Q: The target is a BrnT family toxin from Pyrodictiaceae, with the sequence: MAACWYSLRVSRHARERMEERRVSLDEVLEALENPVQLVYDEEKDVYLALGVNDVAVVYAARGRVVEIVTVMRRGEYEALVGRLRGRRYRVVY

The starting nanobody, numbered sequentially along its chain, is: QVQLQESGGGLVQAGGSLRLSCAASGNIRSINSMGWYRQAPGKEREFVAAILPGGHTNYADSVKGRFTISRDNAKNTVYLQMNSLKPEDTAVYYCASNMGRYWGQGTQVTVSS

Folding the sequences together gives this model.
Amino acid sequence: MAACWYSLRVSRHARERMEERRVSLDEVLEALENPVQLVYDEEKDVYLALGVNDVAVVYAARGRVVEIVTVMRRGEYEALVGRLRGRRYRVVY
Amino acid sequence: QVQLQESGGGLVQAGGSLRLSCAASGNIRSINSMGWYRQAPGKEREFVAAILPGGHTNYADSVKGRFTISRDNAKNTVYLQMNSLKPEDTAVYYCASNMGRYWGQGTQVTVSS
């Protein structure tokens, strides 16, 4: 029995990026469920989650909906997080 | 591979409170999301509450305002504080992680009139 504890939405942009980067939904879910690093961007109210397979996911969580905003590879993620330093963001773990 | 162990269930009078705990152990890298489900006799298992890695919470309408889910990441433990308990809250409560990939064995909660 698996009741959905959130509704997953994948934005059009995220779907395009998944295709471009050859990122599967399973890899997106791995990053979302088991991040090795999780960063919260307070200005945009989104999470940046890095998974073990070098896929990072940007997502928003609102009520029962989790929306995948975009996906990227580790290098892009590291560059983005580097640009966020000194802004309102928090390393969750 | 993750093991989940619930505790804190028991018998309580209507209007009372209980706090359930769910300790995670095993190959723990990071337990991203954790949740609670419950199942009453003759009924399907139903969602109660969930908490995401960043702390965002979601609740079934039937428990909003009465139940609070929280977590202690240092202890890999999730809690369910259940206040204002009603007889219809009587059920076996199950802890789950990773969107239901791993399940505990359940703890009985019985709320008497």

A: All structures and binding effects here are computed, and only experiments could confirm them.

Q: What happens with M34L in the binder's CDR1 and P53E in its CDR2?

A: The pair is predicted to impair binding severely, so the starting design remains the baseline. Originally, binder Met34 grazes target Trp5, and binder Pro53 grazes target Leu32, Leu38 and Val92. The variant has no reliable bound pose. A charged glutamate may suit those hydrophobic neighbours poorly, though either substitution could be responsible.

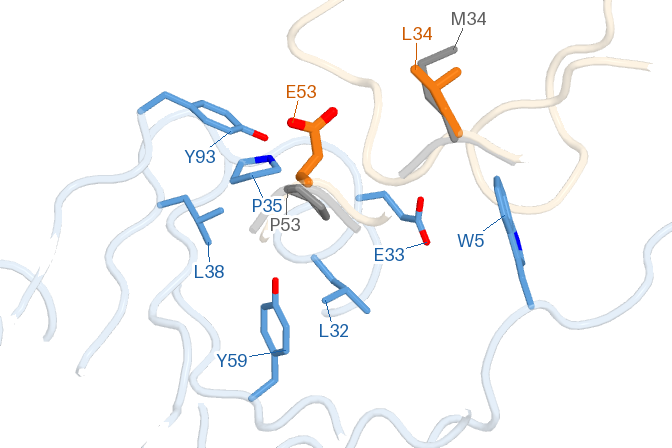
P53E and M34L are laid onto the earlier pose, with old side chains gray, new ones orange, and target residues including Trp5, Leu32 and Leu38 blue. Here and below, any dashes link polar atoms that lie close in one sampled model; the text follows the consensus of the predictions, so the two can differ.

Q: And P53E with A50L, also in CDR2?

A: This variant comes out far behind in the prediction. Binder Ala50 rests against target Trp5 in the baseline, so leucine might crowd that ring. However, no dependable pose emerges, and the glutamate shared with the previous variant is also a suspect.

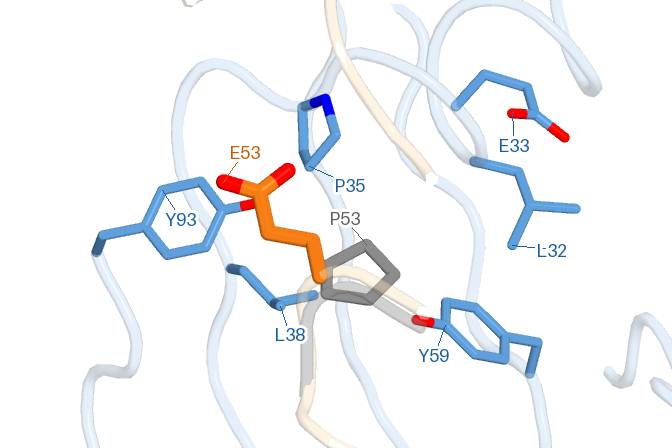
P53E is laid onto the earlier pose beside target Leu32, Pro35 and Leu38.

Q: What about S33A in CDR1 with M99R in CDR3?

A: Together they are expected to enhance affinity greatly, and the variant becomes the baseline. Binder Ala33 keeps serine's contact with target Trp5 and now packs against target Glu33, hydrogen bonding to it backbone to backbone. Binder Arg99 gives up methionine's contacts with target Trp5 and Tyr6 to lie along the target helix at Leu29 and Glu33. That helix is acidic, which plausibly suits arginine, although no salt bridge appears in this model. A hydrogen bond to target Asn34 also passes from binder Asn98 to binder Asn32.

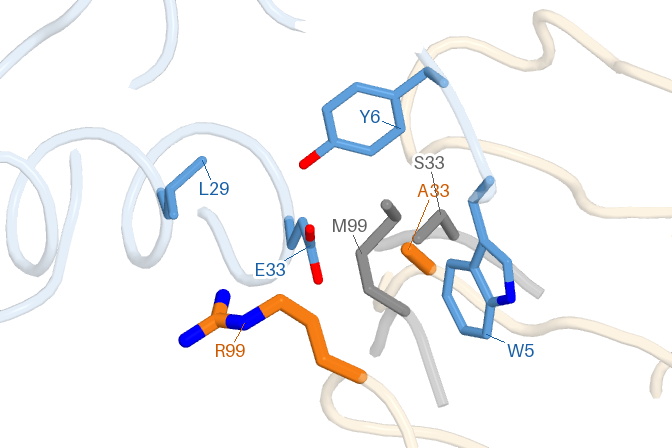
M99R and S33A are shown with target Trp5, Tyr6, Leu29 and Glu33.

Q: How do Y59L in CDR2 and N98G in CDR3 fare?

A: The calculation favors them, and both join the baseline. Binder Asn98 only brushes target Asn34, whereas Gly98 hydrogen bonds to it through the backbone. Binder Leu59 loses tyrosine's faint contact with target Arg64. Elsewhere, binder Arg99 gains a backbone hydrogen bond to target Glu33, and binder Arg101 a salt bridge with target Glu30. Glycine's flexibility may let CDR3 settle against the helix, but its effect is not isolated.

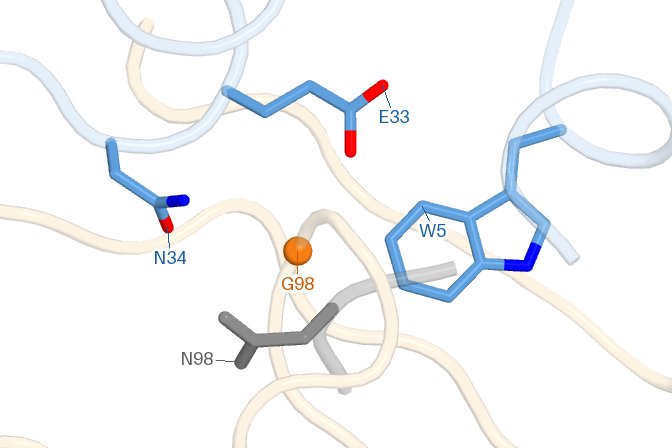
N98G is shown with target Trp5, Glu33 and Asn34.

Q: What do I31F in CDR1 and P53L do?

A: They are computed to be strongly unfavorable. In the baseline, binder Ile31 shares a backbone hydrogen bond with target Pro35 and leans on target Tyr93; phenylalanine merely skims target Glu33 and Asn34. Binder Leu53 keeps proline's contact with target Pro35 but trades target Glu33 for Leu38, and the pose shifts. The larger side chains may not fit the previous arrangement.

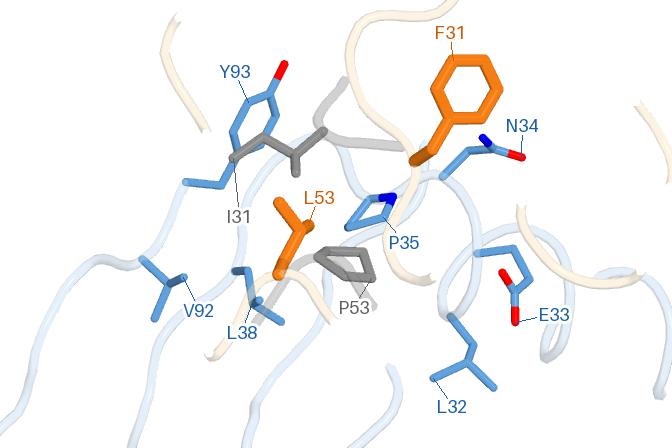
P53L and I31F appear among target Glu33, Pro35, Leu38 and Tyr93.

Q: And P53Q with H56F, both in CDR2?

A: A large reduction in affinity is expected. Binder Gln53 contacts target Leu38 in place of Glu33 and Pro35. Where binder His56 touches target Ala61, phenylalanine spreads over target Tyr6 and Gly63 through Val66. CDR1 rearranges too: binder Asn32 gains hydrogen bonds, but binder Ile31 loses its bond to target Pro35. The broader aromatic contact apparently cannot compensate.

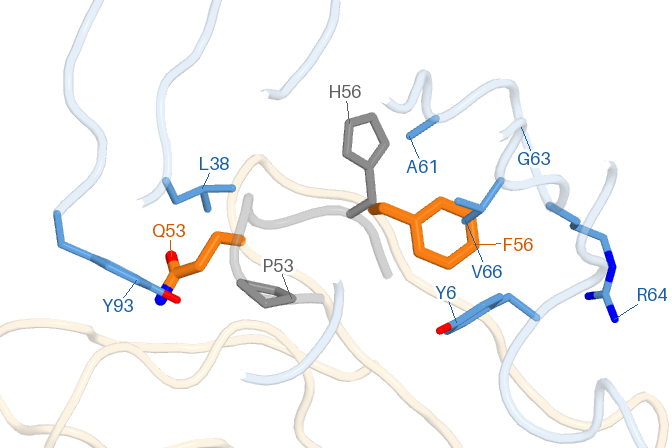
H56F and P53Q are shown with target Tyr6, Leu38, Ala61 and Arg64.

Q: What comes of G35T in CDR1 and G54N in CDR2?

A: The calculation heavily disfavors them. Binder Gly54 hydrogen bonds through its backbone to target Tyr47, while asparagine instead packs against target Tyr47 and Tyr59. Binder position 35 hardly reaches target Trp5 either way, yet nearby framework Tyr37 loses its hydrogen bond and packing with that tryptophan. Either glycine may sit where a side chain is hard to accommodate.

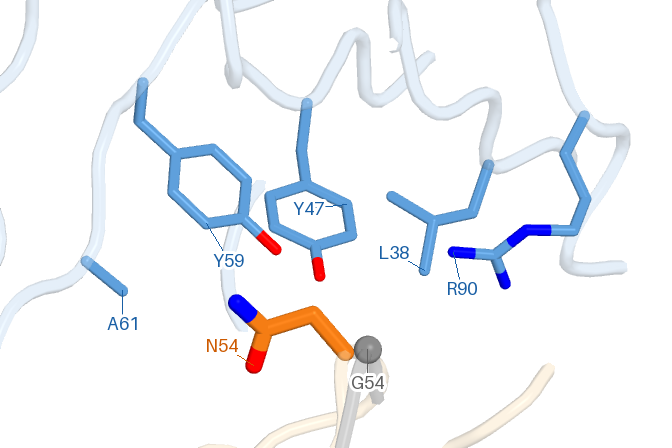
G54N is shown with target Leu38, Tyr47 and Tyr59.

Q: How about N32Y in CDR1 and N58V in CDR2?

A: This variant comes out ahead in the prediction and becomes the baseline. Binder Tyr32 packs against target Asn34 where asparagine offered a hydrogen bond, and binder Ser30 gains a bond to that residue's backbone. Binder Val58 exchanges asparagine's hydrogen bond and packing with target Trp5 for packing against target Arg64. Burying polar amides costs them their bonds to water, so these exchanges may be economical, though the contacts alone do not establish why.

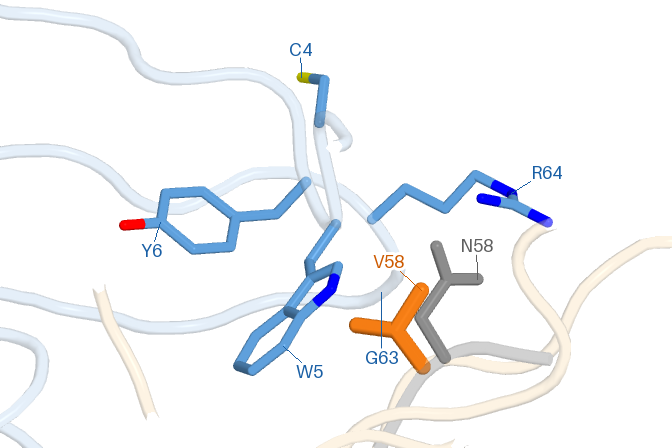
N58V is shown with target Trp5, Tyr6 and Arg64.

Q: What about S30H in CDR1 and A96Y in CDR3?

A: Predicted binding is essentially unchanged, and the baseline stays. Binder His30 preserves serine's interactions with target Asn34 and also reaches target Val36. Binder Tyr96 packs against and hydrogen bonds to target Trp5, which alanine scarcely reaches, but binder Tyr37 loses those same interactions. One tyrosine seems simply to replace the other.

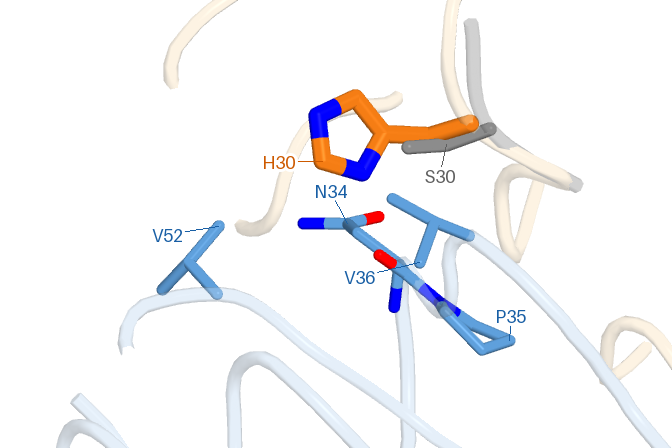
S30H is shown with target Asn34, Pro35 and Val36.

Q: And R29W in CDR1 with R99N?

A: These are predicted to impair binding. Binder position 29 stays at the fringe, near target Val36. Binder Arg99, by contrast, forms salt bridges with target Asp26 and Glu30 in this baseline, besides its packing and backbone hydrogen bond along the helix. The short, neutral asparagine makes only glancing contacts, which is the likelier cause.

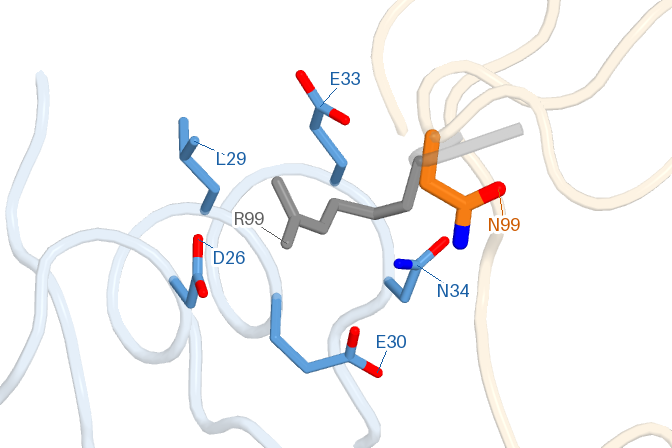
R99N is shown with target Asp26, Leu29, Glu30 and Glu33.

Q: What happens with P53D and R99S?

A: They are expected to reduce affinity sharply. With no trustworthy pose, the explanation rests on the baseline. Serine cannot reproduce the salt bridges of binder Arg99, and aspartate puts a charge where binder Pro53 meets the nonpolar ring of target Pro35. Both could contribute.

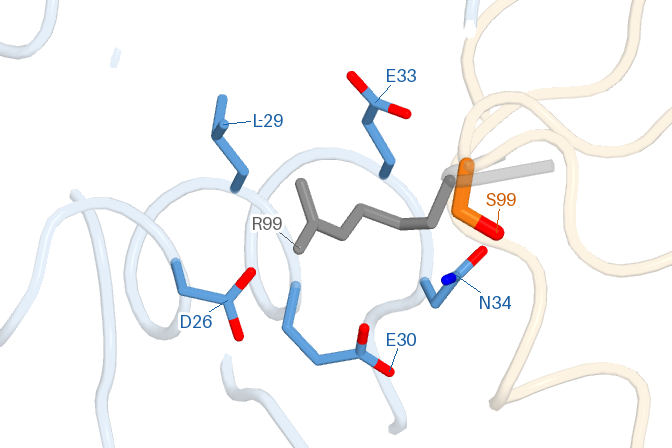
R99S is laid onto the earlier pose beside target Asp26, Glu30 and Glu33.

Q: How does A33M in CDR1 do alongside L52Y in CDR2?

A: The variant comes out behind in the prediction. Binder Met33 contacts target Trp5 and Tyr6, abandoning alanine's packing and backbone bond with target Glu33. Binder Leu52 rests on target Tyr6, whereas tyrosine reaches a broad patch including target Tyr47, Tyr59 and Val66. The pose moves, and binder Ser30 and Ile31 lose their hydrogen bonds to the target backbone. The added bulk may push CDR1 out of register.

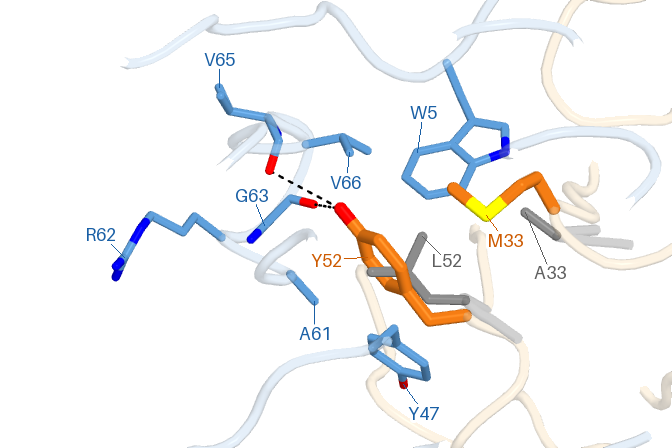
L52Y and A33M are shown near target Trp5, Tyr47 and Val66, with the old binder laid onto the new pose.

Q: And I28L in CDR1 with P53Y?

A: This pair is computed to be highly unfavorable, and no convincing pose is found. Binder Ile28 only grazes target Tyr93, and leucine is a conservative replacement. Suspicion therefore falls more on the bulky tyrosine, placed where binder Pro53 fits against target Pro35.

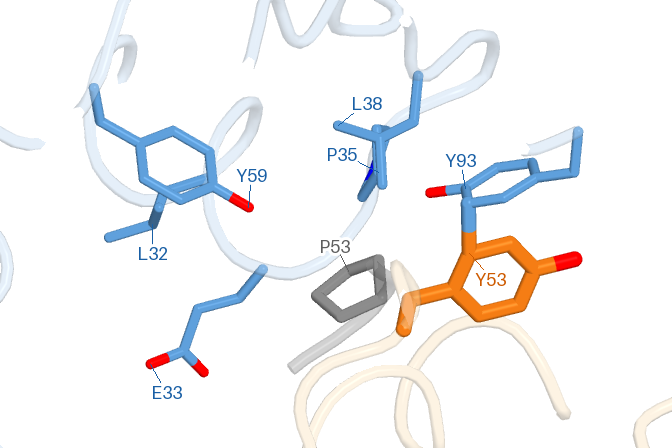
P53Y is shown with target Leu32, Pro35 and Leu38.

Q: What do G98P and R99L do in CDR3?

A: They are strongly disfavored by the calculation. Binder Pro98 contacts target Trp5 and Glu33 but lacks glycine's backbone bond to target Asn34, perhaps because proline is rigid and has no amide hydrogen. Binder Leu99 retains arginine's packing and backbone bond along the helix, without the salt bridges. The pose shifts, and binder Ser30 and Ile31 again lose their hydrogen bonds.

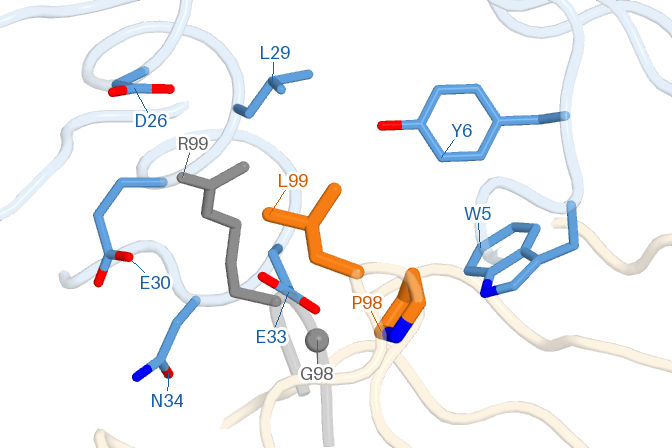
R99L and G98P are shown with target Trp5, Asp26, Glu30 and Asn34.

Q: How about A50L with S97H in CDR3?

A: Binding is predicted to be greatly impaired. Binder Leu50 adds target Tyr6 to alanine's contact with target Trp5, while binder His97, like serine, touches the target only lightly. Binder Ser30 and Ile31 lose their bonds to target Asn34 and Pro35, suggesting that extra volume near the tryptophan dislodges CDR1.

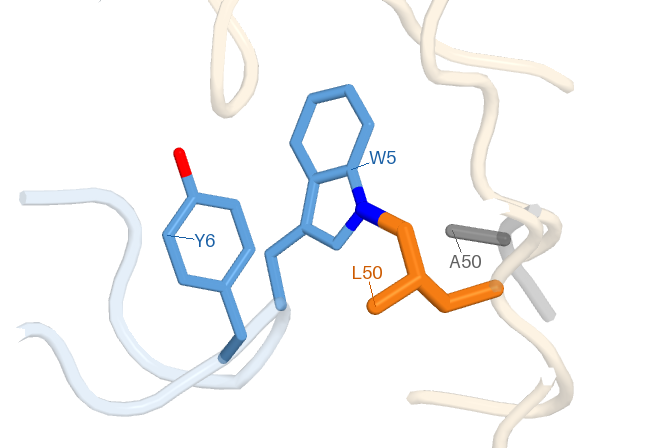
A50L is shown with target Trp5 and Tyr6.

Q: And L52E with S97R?

A: The variant falls far behind in the prediction and has no reliable pose. Glutamate introduces charge where binder Leu52 lies against target Tyr6, and arginine adds charge and bulk where binder Ser97 skirts target Trp5. Either might be poorly tolerated beside those aromatic rings.

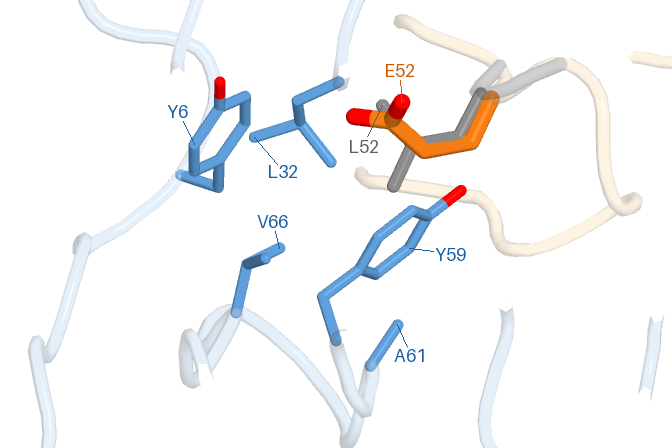
L52E is laid onto the earlier pose beside target Tyr6, Leu32, Tyr59 and Val66.

Q: Which design is best overall?

A: The baseline carrying N32Y, S33A, N58V, Y59L, N98G and M99R comes out far ahead of the start in the prediction, with a confidently modelled interface. Its sequence is: QVQLQESGGGLVQAGGSLRLSCAASGNIRSIYAMGWYRQAPGKEREFVAAILPGGHTVLADSVKGRFTISRDNAKNTVYLQMNSLKPEDTAVYYCASGRGRYWGQGTQVTVSS

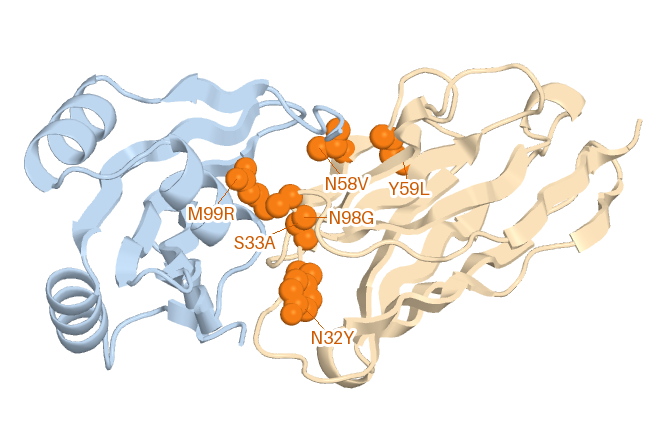
The whole final complex is shown with the target pale blue, the binder pale orange, and side chains that differ from the start as orange spheres.

Q: What does this target want from a binder?

A: Since substitutions come in pairs, preferences at single positions are inferences. The predictions favor positive charge facing the acidic helix, with binder Arg99 reaching target Asp26 and Glu30, and binder Arg101 also pairing with that glutamate. They also favor a close backbone fit along target Glu33 to Pro35, supplied by binder Ser30, Ile31, a small Ala33 and a flexible Gly98, with Tyr32 packing alongside.

Around target Trp5 and Tyr6, they favor the binder's aromatic Tyr37 and Phe47, small Ala50 and hydrophobic Leu52. Binder His56, Val58, Leu59 and the acidic Asp61 hold the target stretch from Ala61 to Arg64. Binder Pro53 and Gly54 look worth keeping, as every variant replacing either is computed to be strongly unfavorable.

The predictions argue against removing the charge at binder position 99, placing acids at 52 or 53, or adding bulk at 31, 33, 50 or 52 to 54. Larger side chains often gain local contacts, but the calculation prefers designs that keep CDR1 hydrogen bonded to the target backbone at Pro35.